Interviewer: The target is a DUF952 domain-containing protein from Gammaproteobacteria.

Target sequence: MAPIFHLAETKRWQAAISRRQLYYPPTFDQDGLTHAAPTIEALVKVANQFYQRLAGPWLVLTMDPEHLIELGVDLRFEAASKVGDQDHHYLGSEEVLFPHIYGGISAEMVLREDPMPQAASGQFQVPDLKRV

Starting binder: MSVPLNPQERMILESMAEAVRLVAEGEERQALEAFPDYKVFVRMLRRKGASDEEIEAIAREKVKDPAARRVLEALREKARGEV

Folding the sequences together gives this model.
């Protein structure tokens, strides 16, 4: 299966991992799940729609759906939903299913971490994800 | 007990115990970051068909005193009131 991607605030992710705990995005308490994106293009759209006003730095957490299933993670591909307190739906294709993780993210779930570039204006750019 | 937990749900329970300990050590912000809102844990288990009694029994396995869990809820409410 193709990899999936989560946009994480660097300090929040590192704090959780350094404590050997699950990382929970700030929206977890309201949404009851961790949002991910099925492609980098979708991730960039989500970042620009919801996160431009937040300071970084940011990371892209890349995960393999088959590996998550092997770890026993409750991963579901569902229609896009609202993010946090915002009542706006993702504005991309309505027929695209988005990966939802019913839980947090642990270090063993993540294949790689890469910087997510954000311009001074807040605009997110396509990250440089070299093939591994 | 009668509701099987996946590994993530078990880690969330472990996080609750850790958060209670962090509060006792005076690390209140770290406690709030370590453990999601208890209401989220309740929603996760209700989605699997667990009753309120089953959810409480599962939570008591890691933190026997419900008052300790309510301290976390109170801290979360205080944090919201501050902004």
């Amino acid at each position: 299966m193709a990899p999936i991607f989560h946009l994480a605030e660097t300090k929040r992710w590192q704090a959780a991992i350094s404590r050997r705990q699950l990382y929970y995005p700030p929206t977890f308490d309201q949404d009851g799940l961790t949002h991910a994106a099925p492609t980098i293009e979708a991730l960039v759209k989500v970042a620009n729609q919801f996160y431009q006003r937040l300071a970084g730095p940011w990371l892209v957490l890349t995960m393999d759906p088959e590996h998550l299933i092997e770890l026993g993670v409750d991963l579901r591909f569902e229609a896009a939903s609202k993010v946090g307190d915002q009542d706006h739906h993702y504005l991309g294709s309505e027929e695209v299913l988005f990966p939802h993780i019913y839980g947090g993210i642990s270090a063993e779930m993540v294949l790689r971490e890469d910087p997510m570039p954000q311009a001074a204006s807040g605009q997110f750019q396509v990250p440089d994800l070299k093939r591994v | 007990m009668s509701v099987p937990l996946n590994p993530q749900e078990r880690m969330i329970l472990e996080s609750m115990a850790e958060a209670v300990r962090l509060v006792a050590e005076g690390e209140e912000r770290q406690a709030l970051e370590a453990f999601p809102d208890y209401k989220v844990f309740v929603r996760m288990l209700r989605r699997k068909g667990a009753s309120d009694e089953e959810i409480e029994a599962i939570a008591r396995e890691k933190v026997k005193d419900p008052a300790a869990r309510r301290v976390l809820e109170a801290l979360r409410e205080k944090a919201r009131g501050e902004v």

Designer: Every structure and outcome here is computed, and none is measured.

Interviewer: If the binder carried Q8→R and D37→L, would its predicted binding get stronger?

Designer: No, it would weaken. In the starting design, our template, Q8 in helix 1 rests against the target's L22 and G103 and hydrogen-bonds to the G104 backbone. D37 in helix 2 makes a backbone hydrogen bond with the target's D29, despite their like charges. The variant has no reliable placement, and neither replacement can be blamed alone.

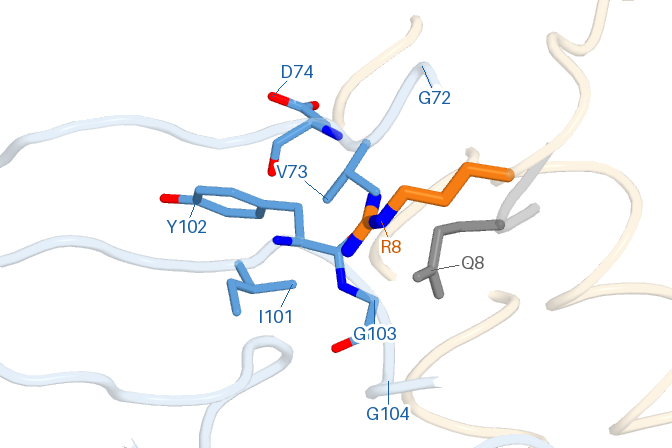
Q8→R near the target's G103 and G104, with the old side chain gray, the new one orange and target residues blue. Dashes in these pictures mark polar contacts in a single prediction; some don't hold up in repeat predictions, and the text doesn't count them.

Interviewer: Is the M44→R variant predicted to bind less or more avidly than the template?

Designer: Far more avidly, so it becomes the template. M44 in helix 2 only grazes the target's Y102, whereas arginine hydrogen-bonds to the backbone of its G72. The binder shifts, and Q8 leaves the target's L22, G103 and G104 for L71 and G72. A long hydrogen-bond donor probably anchors this new arrangement.

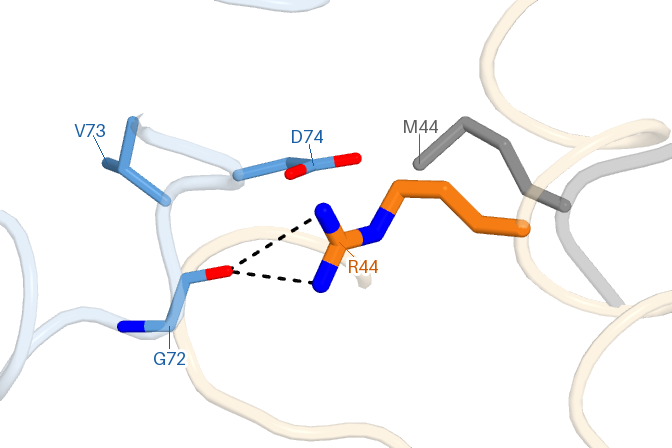
M44→R beside the target's G72, V73 and D74.

Interviewer: Could R44→Y cost the binder some of its modelled grip?

Designer: Yes, a great deal. The model can no longer place the binder with confidence. Tyrosine is stiffer and uncharged, and presumably cannot reproduce arginine's bond to the target's G72 backbone.

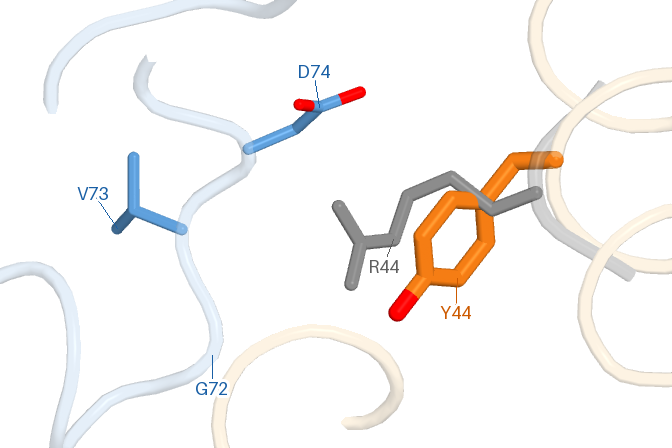
R44→Y beside the target's G72, V73 and D74.

Interviewer: With P7→I, would predicted binding strengthen?

Designer: No, it would weaken sharply. Both residues lie against the target's L71 from helix 1, while the binder's Q30 loses touch with the target's R19. That hardly explains so large a drop, though proline's rigidity may help set the start of the helix.

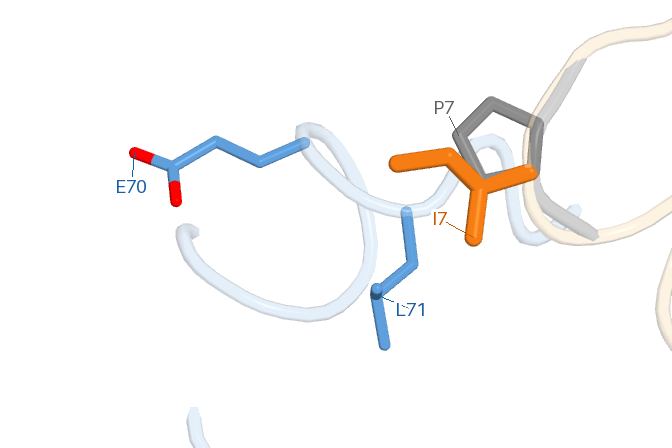
P7→I near the target's E70 and L71.

Interviewer: Does the model have R47→Y binding less or more avidly?

Designer: Far less avidly. R47 in helix 2 forms a salt bridge with the target's D74, although the target's positive R76 is also close. Tyrosine cannot supply that charge pairing, and no dependable binding position emerges.

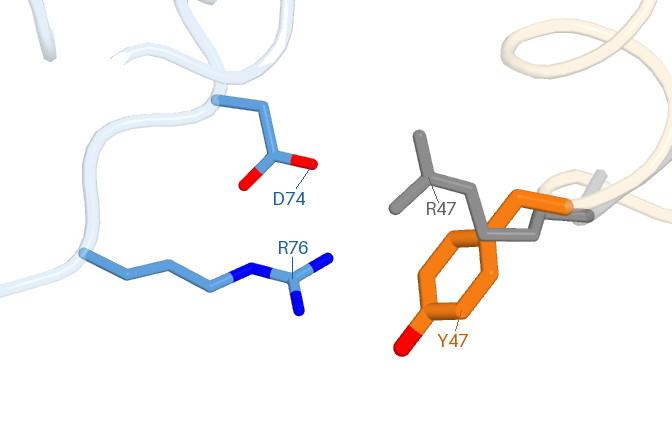
R47→Y near the target's D74 and R76.

Interviewer: Might S15→Y loosen the predicted grip?

Designer: Yes, severely. S15 in helix 1 nestles against the target's Q21 and L22 and hydrogen-bonds to the L22 backbone. With tyrosine the placement becomes uncertain, probably because the ring is too large for such a close approach.

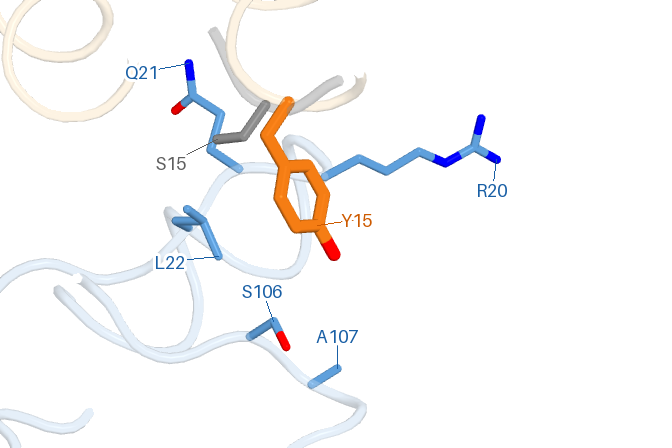
S15→Y beside the target's R20, Q21 and L22.

Interviewer: Would D37→A be expected to strengthen binding?

Designer: No, to weaken it greatly. Since the binder shifted, D37 has been hydrogen-bonded to the target's Y24. Alanine still touches the ring but cannot make that bond. The binder's P7 and P36 also lose contacts, and new ones from its Q30 and V40 evidently don't compensate.

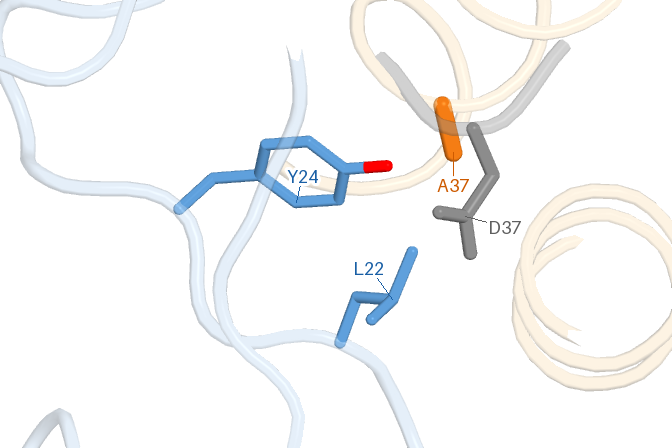
D37→A near the target's L22 and Y24.

Interviewer: Is I12→A computed to bind less or more avidly?

Designer: Much less avidly. I12 in helix 1 makes a hydrophobic contact with the target's L22. Alanine is probably too short to cover that leucine, and the binder finds no convincing position.

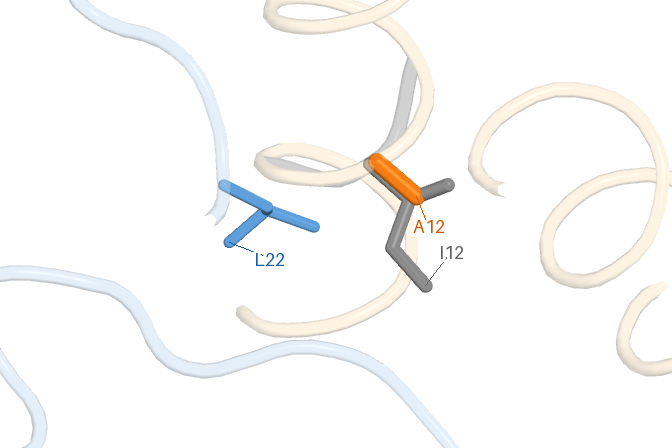
I12→A beside the target's L22.

Interviewer: Could D37→V cost some of the expected grip?

Designer: Yes, much of it, and the placement turns unreliable. Valine offers more hydrophobic surface than alanine, but neither can hydrogen-bond to the target's Y24. Together they suggest that this position needs its polar group.

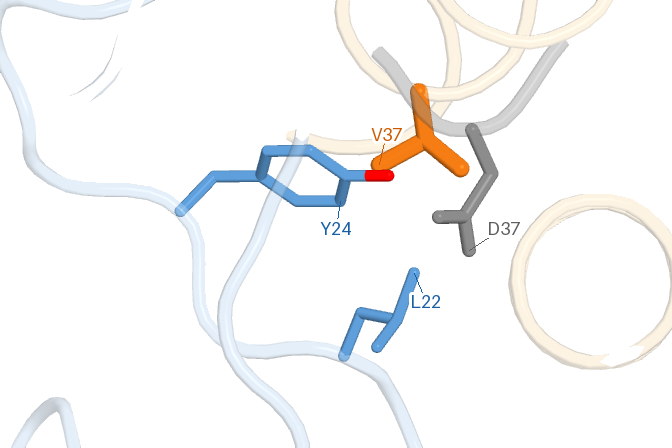
D37→V near the target's L22 and Y24.

Interviewer: If the binder carried N6→F, would modelled binding get stronger?

Designer: No, far weaker. N6, in the loop before helix 1, only brushes the target's L71 and G72. With phenylalanine the model settles on no clear arrangement, and such faint contacts don't explain why.

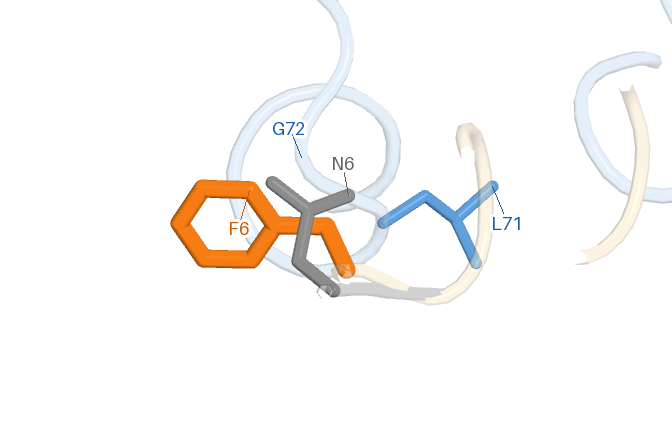
N6→F near the target's L71 and G72.

Interviewer: With Q8→N and A59→M together, is predicted binding less or more avid?

Designer: More avid, and both enter the template. N8 keeps glutamine's backbone-to-backbone hydrogen bond with the target's L71 and its contacts with G72 and V73. The binder's N6 now lies against the target's G72, and its M11 trades the target's L22 for L71. Position 59 in helix 3 has no lasting target contact either way. The shorter amide may fit more snugly, but this step cannot separate the two effects.

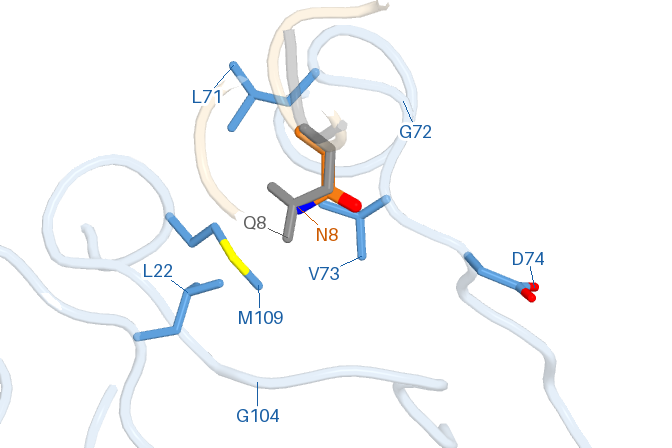
Q8→N near the target's L71, G72 and V73.

Interviewer: Could R43→K loosen the computed grip?

Designer: No, it stays about as before, so the template keeps arginine. R43 in helix 2 just skims the target's G32, and lysine makes no persistent contact. There seems to be little to lose here.

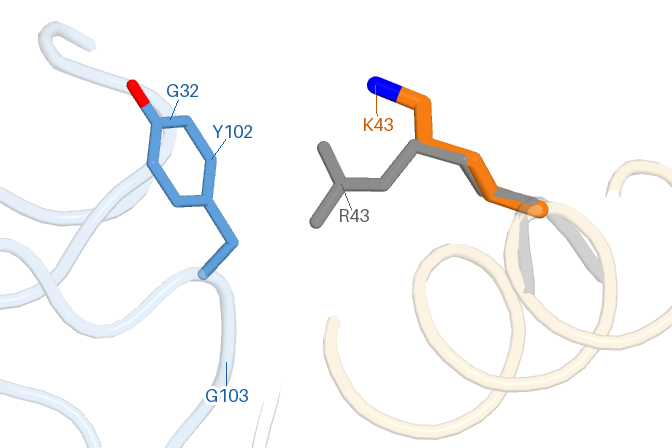
R43→K near the target's G32, Y102 and G103.

Interviewer: Would P36→L make predicted binding stronger?

Designer: Yes, much stronger, and it joins the template. Proline in helix 2 touches the target's Y24 and F28, and leucine keeps both while also reaching D29. The binder's M11 moves from the target's L71 and E108 to Q21 and L22, and its E33 meets Q21. Leucine probably covers the aromatic patch better, and removing proline may also steady the helix.

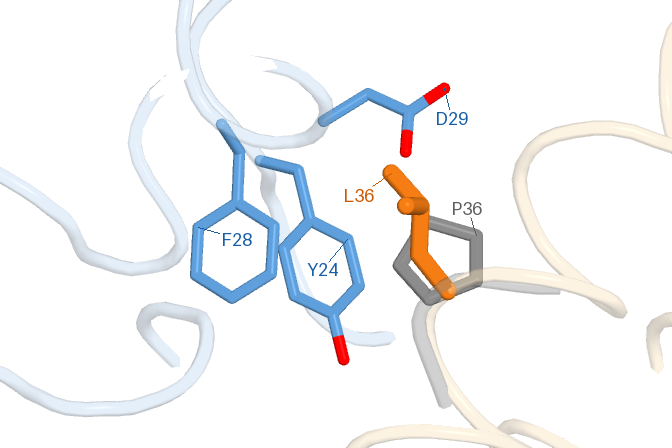
P36→L beside the target's Y24, F28 and D29.

Interviewer: Is a variant with N6→W and E33→G expected to bind less or more avidly?

Designer: About equally, so neither is kept. Tryptophan adds the target's L71 to the existing G72 contact. Glycine in helix 2 gives up glutamate's contact with the target's Q21 and its hydrogen bond to the L22 backbone, and scarcely reaches Y24. A gain may offset a loss, or both may matter little. Given this result, ring size alone is a doubtful explanation for phenylalanine's earlier effect.

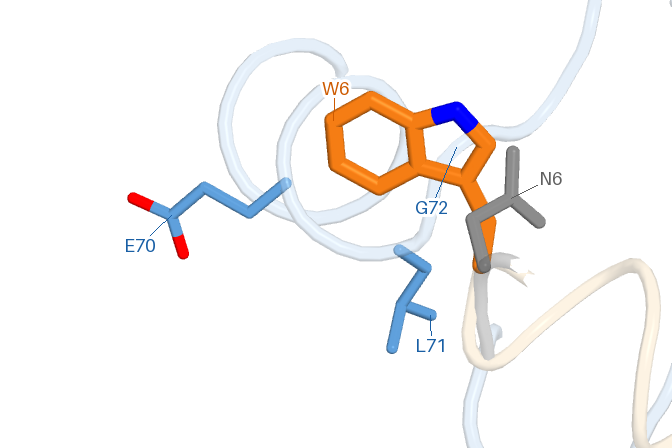
N6→W near the target's E70, L71 and G72.

Interviewer: Could N8→H with R47→K cost any modelled grip?

Designer: No, it holds about level, and the template is unchanged. Histidine keeps asparagine's contacts, including the backbone bond to the target's L71. Lysine loses the salt bridge to the target's D74 and stays near R76, while the binder's R44 also loses touch with D74. So the bridge may be dispensable, unless histidine compensates. Tyrosine's earlier trouble could reflect its shape or its lack of charge.

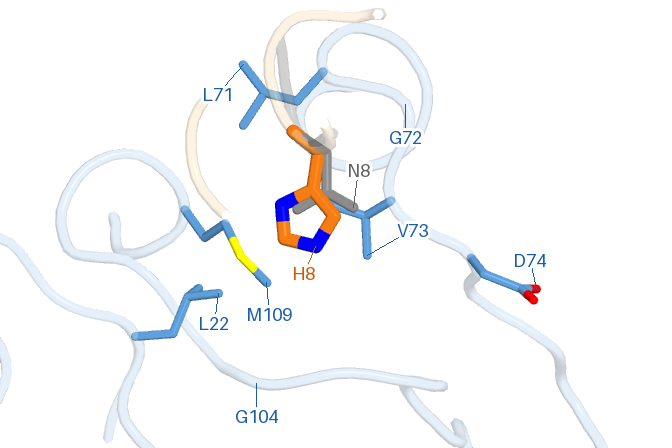
N8→H near the target's L71, G72 and V73.

Interviewer: If the binder's own L22 became lysine, L22→K, would predicted binding strengthen?

Designer: No, it would stay about the same, so leucine remains. This helix 1 residue leans on the target's R19, and lysine puts a like charge there instead. The site may be exposed enough for water to soften the repulsion.

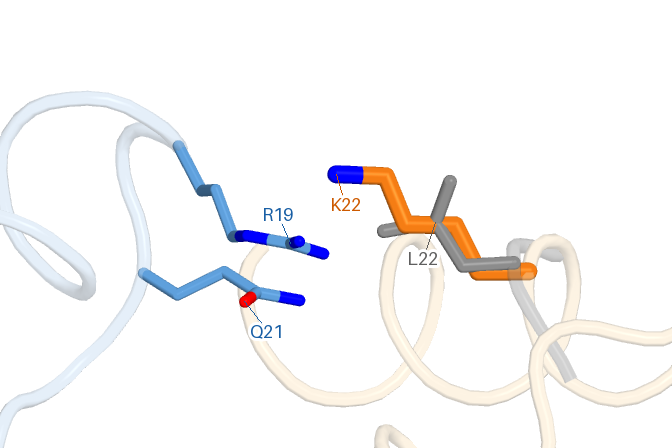
The binder's L22→K near the target's R19 and Q21.

Interviewer: Which design comes out best overall?

Designer: The one carrying Q8→N, P36→L, M44→R and A59→M. It is predicted to bind far better than the starting design, with a confidently modelled interface.

Its sequence is: MSVPLNPNERMILESMAEAVRLVAEGEERQALEAFLDYKVFVRRLRRKGASDEEIEAIMREKVKDPAARRVLEALREKARGEV

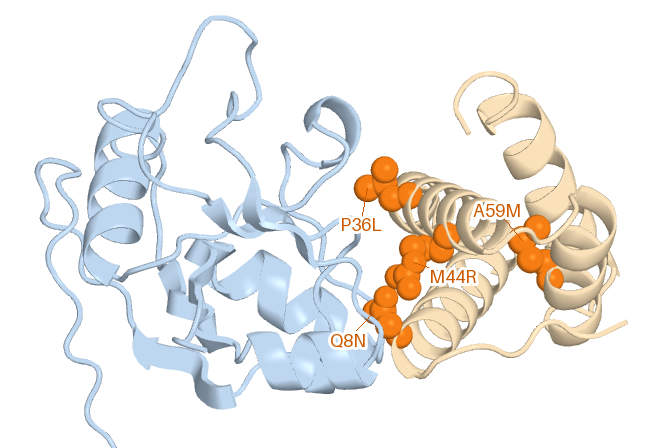
The final complex, with the target pale blue, the binder pale orange and side chains that differ from the start as orange spheres.

Interviewer: What does this target want from a binder?

Designer: The predictions favor a binder whose first two helices cover a few neighboring patches. At the target's Y24 and F28, they favor leucine over proline at binder position 36, beside an aspartate at 37 that hydrogen-bonds to Y24. At the target's Q21 and L22, they favor a substantial hydrophobic side chain at 12 and a small hydrogen-bonding one at 15.

Along the target's stretch from L71 to D74, they favor arginine at binder position 44 to reach the G72 backbone, proline at 7, and a backbone hydrogen bond from position 8, where glutamine, asparagine and histidine all fit. A positive residue at 47 appears suitable, even without a salt bridge.

They argue against tyrosine at binder positions 15, 44 and 47, alanine at 12, alanine or valine at 37, isoleucine at 7 and phenylalanine at 6. Lysine at 22 or 43 makes little predicted difference.